The target is a DUF1330 domain-containing protein from Hyphomicrobiales.

Target sequence: MPAYVVIEVEVTEPAAYEEYRSQVPATIQKHGGKPLARGFTERLEGDTPFDRMSVIEFPDAETARTWFGSDEVRILNAMRQKSARSSAKLIVPS

Starting antibody Fv, with each chain numbered sequentially: VH: QVQLQQPGTELVKPGASVKLSCKASGYTFTNFAMHWVKQRPGQGLEWIGHILPKYDYANYNEKFKRMATLTVDKSSSTAYMQLSSLTSEDSAVYYCARAHRYQEYIMAYWGQGTSVTVSS VL: EIQMTQTTSSLSASLGDRVTISCRASQDVFKFLNWYQQKPDGTVKLLIYYANRLQSGVPSRFSGSGSGTDYSLTISNLEQEDIATYFCQQDDDNPLTFGGGTKLEIK

All structures and effects here are computed predictions, and none has been confirmed by experiment.

## Mutant 1

What does VH A58T with VL D92F do to the starting design?

Predicted affinity decreases sharply. VH Ala58 in CDR-H2 has no stable target contact, and VL Asp92 in CDR-L3 only grazes target Pro25 and Ala26. The mutant cannot be docked reliably, and these sparse contacts do not explain why.

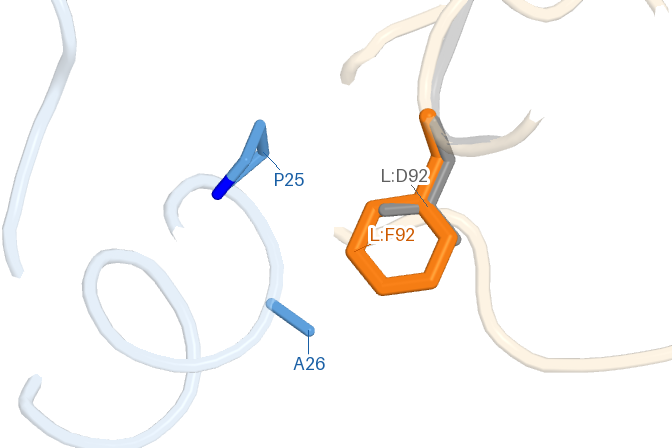
VL D92F on the parent's pose near target Pro25 and Ala26, with the old side chain gray, the new one orange and target residues blue. Throughout, dashed lines are the polar contacts of just the one model drawn; only those that persist from model to model count as bonds in the text.

## Mutant 2

How does VH Q103R with VL F30Y fare?

The modelled interface deteriorates badly. VH Gln103 in CDR-H3 hydrogen-bonds to the backbone of target Pro35 and Leu36, while VL Phe30 in CDR-L1 rests against target Gln29. The longer, charged arginine may not fit, but the mutant's placement is uncertain and either replacement could be responsible.

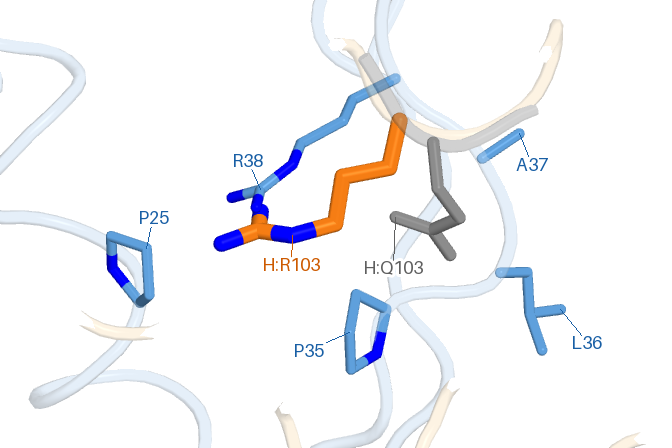
VH Q103R on the parent's pose, beside target Pro35, Leu36 and Arg38.

## Mutant 3

What follows from VH Y55R/E104D?

The predicted effect is strongly negative. VH Tyr55 in CDR-H2 lies against target Val11, Pro14, Phe40 and Arg52 and hydrogen-bonds to Asp51. VH Glu104 in CDR-H3 forms salt bridges with target Arg21 and Arg52. No dependable complex emerges, perhaps because the ring is gone or the shorter aspartate cannot reach.

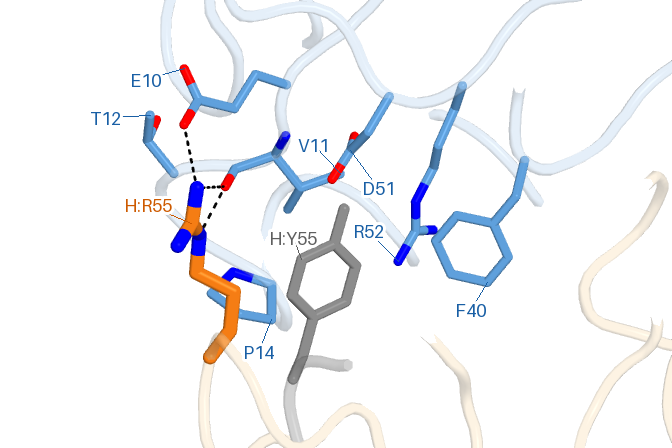
VH Y55R among target Val11, Pro14, Phe40, Asp51 and Arg52.

## Mutant 4

What does VH Y55K do alone?

Predicted affinity decreases. Lysine could in principle pair with target Asp51, but the model finds no convincing arrangement. A flexible, charged chain is probably a poor substitute for a ring against target Val11, Pro14 and Phe40, especially near the positive Arg52.

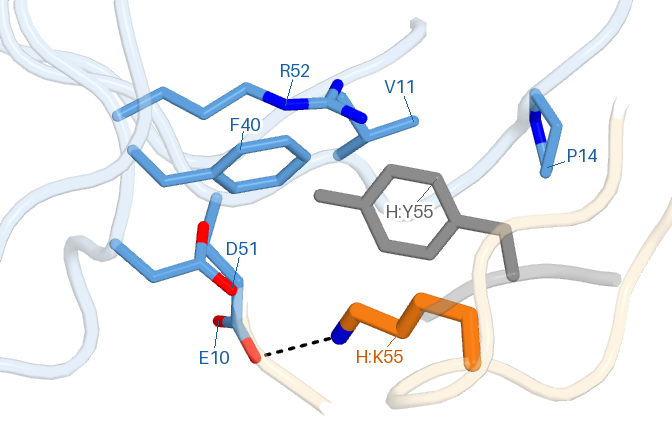
VH Y55K near target Pro14, Phe40, Asp51 and Arg52.

## Mutant 5

What is the effect of VL F32R/D91G?

The pair is predicted to be highly deleterious. VL Phe32 in CDR-L1 sits against target Pro25 and Pro35, and VL Asp91 in CDR-L3 brushes target Arg38. The mutant's contacts are uncertain. Arginine may suit the nonpolar prolines poorly, or glycine may loosen the loop.

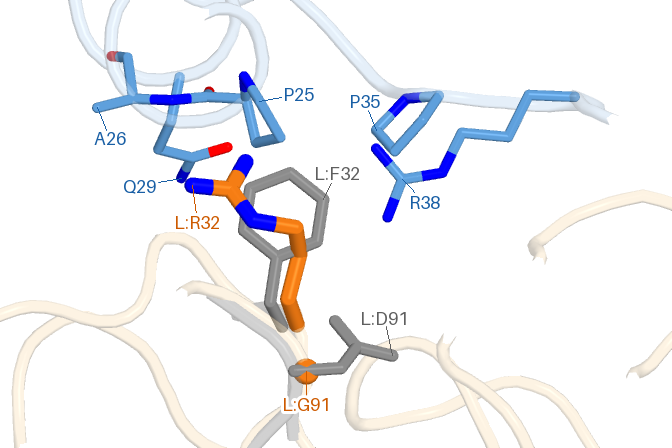
VL F32R/D91G on the parent's pose, near target Pro25, Pro35 and Arg38.

## Mutant 6

How does VH F32H/Y57F/A108D compare with the parent?

Predicted affinity increases greatly, and this mutant becomes the parent. In CDR-H2, VH Phe57 keeps the tyrosine's packing against target Pro14, Ala15 and Glu18. VH His32 in CDR-H1 loses a glancing contact with target Phe40, and VH position 108 in CDR-H3 has no lasting contact before or after.

Elsewhere, VH Tyr102 gains packing against target Phe40 and Thr41, while VH Glu104 gains it against Phe40 and loses its Arg52 salt bridge. A reseated CDR-H3 may explain the gain, but no single replacement can be credited.

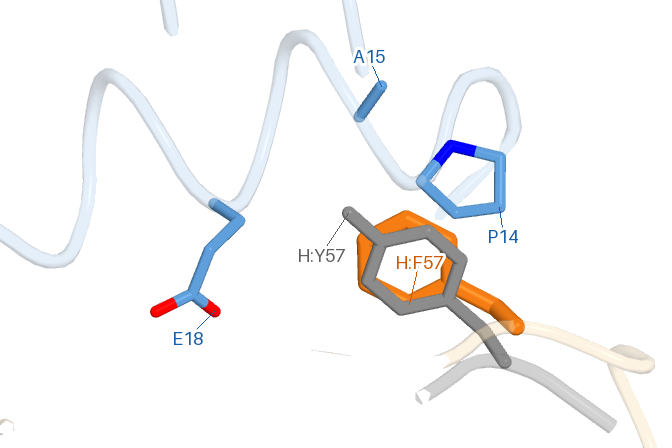
VH Y57F beside target Pro14, Ala15 and Glu18.

## Mutant 7

What happens with VH F57D?

The modelled interface deteriorates severely, leaving no trustworthy docking. Both tyrosine and phenylalanine here cover target Pro14, Ala15 and Glu18. Aspartate likely gives up that packing while bringing a negative charge close to the glutamate.

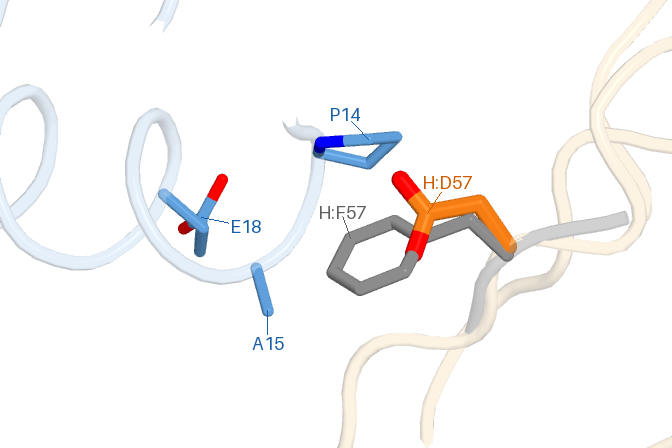
VH F57D on the parent's pose, by target Pro14, Ala15 and Glu18.

## Mutant 8

What does VL D92Y bring?

The replacement is predicted to be beneficial and is carried forward. VL Asp92 only skims target Pro25, Pro35 and Arg38, whereas Tyr92 packs against both prolines and hydrogen-bonds to Arg38 through its own backbone. Aromatic rings pair well with prolines, which plausibly explains the gain. Phenylalanine here accompanied a loss in mutant 1, but alongside another replacement and in a different parent.

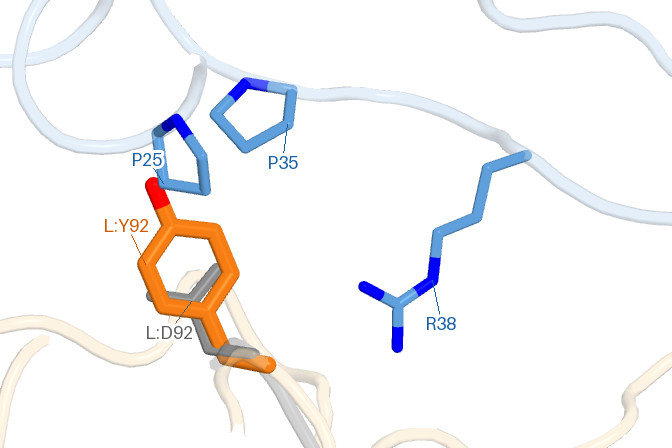
VL D92Y with target Pro25, Pro35 and Arg38.

## Mutant 9

How does VH Y102V with VL F30I/Y92F perform?

Predicted affinity decreases steeply. VH Tyr102 in CDR-H3 lies along target Phe40, Thr41 and Glu42, sharing a backbone hydrogen bond with Phe40. VL Phe30 now meets target Lys34 and Pro35, and VL Tyr92 covers the two prolines. Removing two rings may cost packing, though without a reliable complex the three effects cannot be separated.

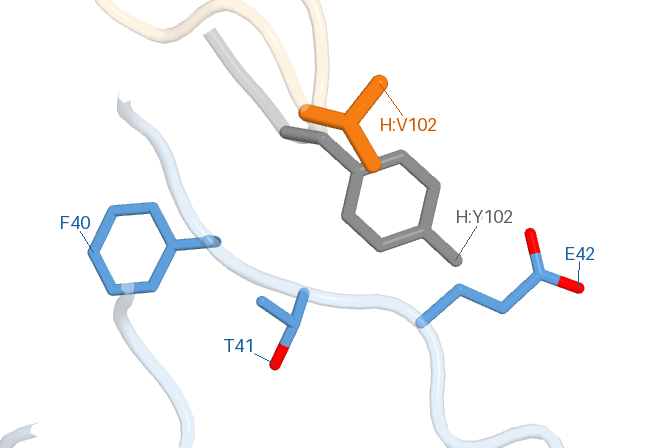
VH Y102V on the parent's pose, near target Phe40, Thr41 and Glu42.

## Mutant 10

And what of VH Y102V with VL F30M?

Again the predicted effect is strongly negative, with no credible docking. VL Tyr92 is intact, so its replacement is not needed for such a loss. Suspicion falls on the shared valine, which is much smaller than tyrosine, although VL Phe30 also loses its ring both times.

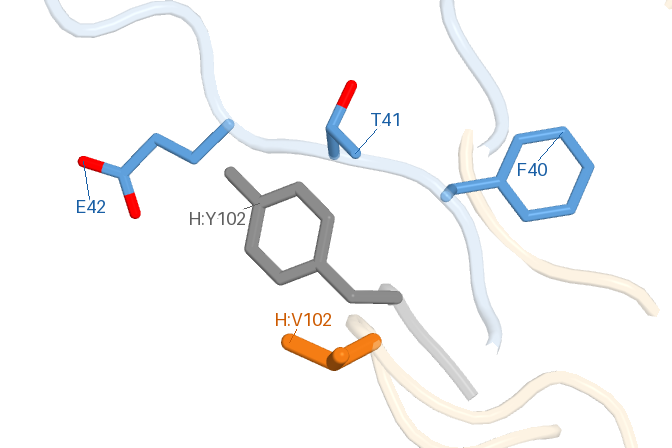
VH Y102V overlaid on the parent's pose beside target Phe40, Thr41 and Glu42.

## Mutant 11

What results from VH Y55F with VL D93L?

The modelled interface improves, making this the new parent. VH position 55 trades a hydrogen bond to target Asp51 for packing against Phe40 and, unlike with lysine or arginine, stays aromatic. In CDR-L3, VL Asp93 hardly reaches target Ser22 and Pro25, whereas Leu93 settles against Pro25. Both add nonpolar contact, so either or both may help.

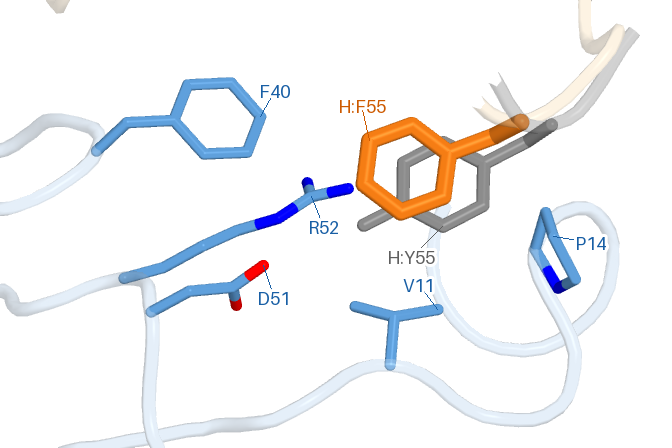
VH Y55F near target Phe40, Asp51 and Arg52.

## Mutant 12

How does VH Y102G affect the interface?

It is predicted to be very deleterious. Glycine keeps the backbone hydrogen bond with target Phe40 but loses the packing against Phe40, Thr41 and Glu42. The large side chain therefore appears important, consistent with both valine mutants, though added loop flexibility may contribute.

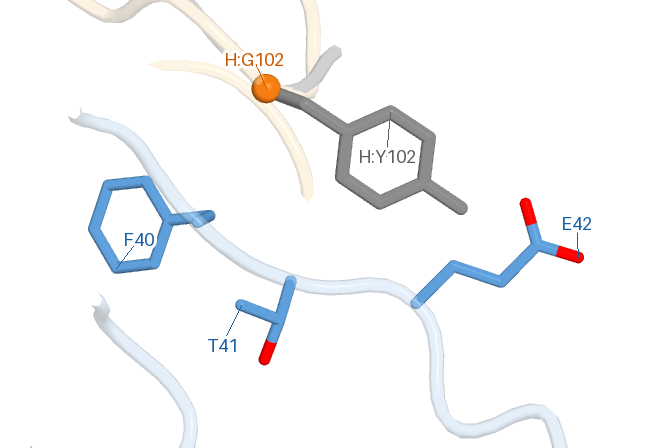
VH Y102G beside target Phe40, Thr41 and Glu42.

## Mutant 13

What comes of VH N59Y with VL F30W/F32Q?

Predicted affinity decreases substantially. VH Tyr59 in CDR-H2 touches target Glu18, as asparagine does. VL Trp30 keeps target Lys34 and Pro35 but loses Gln29, and VL Gln32 exchanges packing on target Pro35 and Arg38 for a hydrogen bond to Arg38.

VH Glu104 regains its salt bridge to target Arg52, while VL Tyr50 in CDR-L2 loses a hydrogen bond to the target Leu36 backbone. Poorer CDR-L1 packing is a plausible cause, but is not isolated.

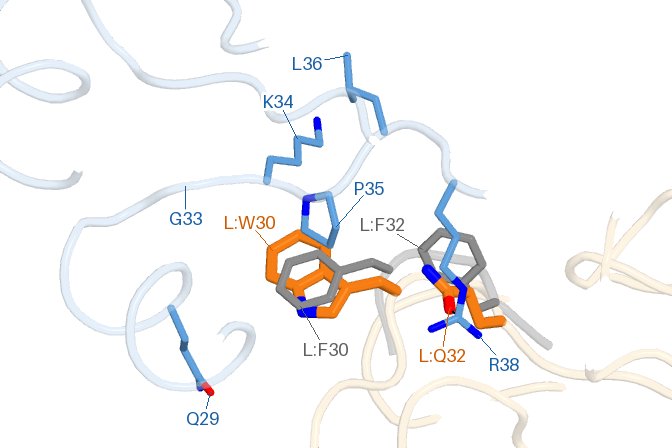
VL F30W/F32Q near target Gln29, Lys34, Pro35 and Arg38.

## Mutant 14

What does VH N59K change?

The replacement is predicted to be neutral, and the parent stays. Lysine keeps the contact with target Glu18 and adds a salt bridge to it, but also approaches the positive target Arg21. Attraction and repulsion may cancel. A new contact between VL Tyr92 and target Gln29 brings no evident net gain.

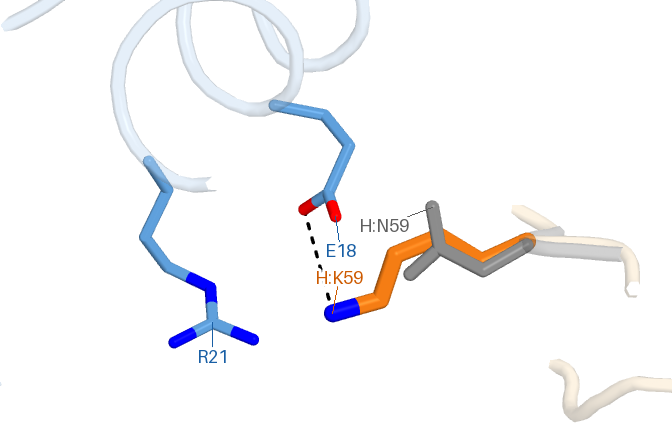
VH N59K with target Glu18 and Arg21.

## Mutant 15

How does VH E104W with VL F32Q turn out?

The modelled interface deteriorates drastically, and the mutant's position is unresolved. Tryptophan cannot reproduce the salt bridge from VH Glu104 to target Arg21 and may crowd Phe40. Glutamine removes the VL Phe32 ring from target Pro35 and Arg38. Either change could be responsible.

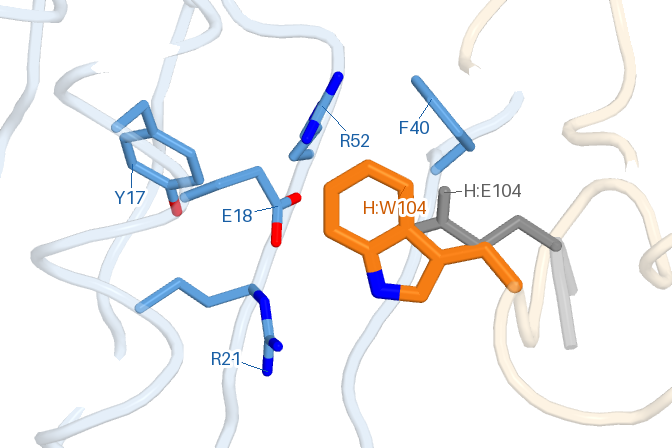
VH E104W near target Arg21, Phe40 and Arg52.

## What the predictions favor

The best design is mutant 11, which carries VH F32H/Y55F/Y57F/A108D and VL D92Y/D93L. Its interface is confidently modelled, and its predicted affinity is far above that of the starting design.

Final sequence: VH: QVQLQQPGTELVKPGASVKLSCKASGYTFTNHAMHWVKQRPGQGLEWIGHILPKFDFANYNEKFKRMATLTVDKSSSTAYMQLSSLTSEDSAVYYCARAHRYQEYIMDYWGQGTSVTVSS VL: EIQMTQTTSSLSASLGDRVTISCRASQDVFKFLNWYQQKPDGTVKLLIYYANRLQSGVPSRFSGSGSGTDYSLTISNLEQEDIATYFCQQDYLNPLTFGGGTKLEIK

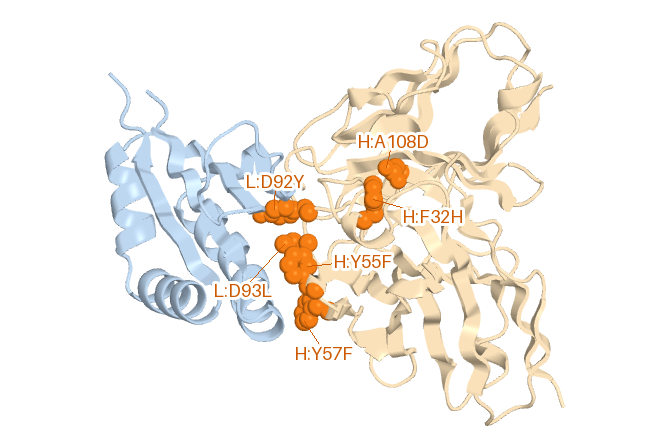
The final complex, with the target pale blue, the binder pale orange and side chains that differ from the start as orange spheres.

In VH, the predictions favor aromatic rings at position 102 along target Phe40 to Glu42, at 55 against Phe40, and at 57 over Pro14, Ala15 and Glu18. The last two need no hydroxyl. VH Glu104 and Tyr105 hold target Arg21, and VH Gln103 bonds to the target Arg38 backbone.

In VL, they favor covering target Pro25 and Pro35 with Tyr92, supported by Leu93, Phe30 and Phe32, while Asp91 pairs with target Arg38 and Tyr50 bonds to the Leu36 backbone. Of these, only position 92 is tested alone.

They argue against lysine or arginine at VH 55, aspartate at VH 57 and a small side chain at VH 102. Less certainly, they discourage replacing VH Gln103, VH Glu104 or the two CDR-L1 phenylalanines. An extra salt bridge beside a like charge offers no predicted advantage.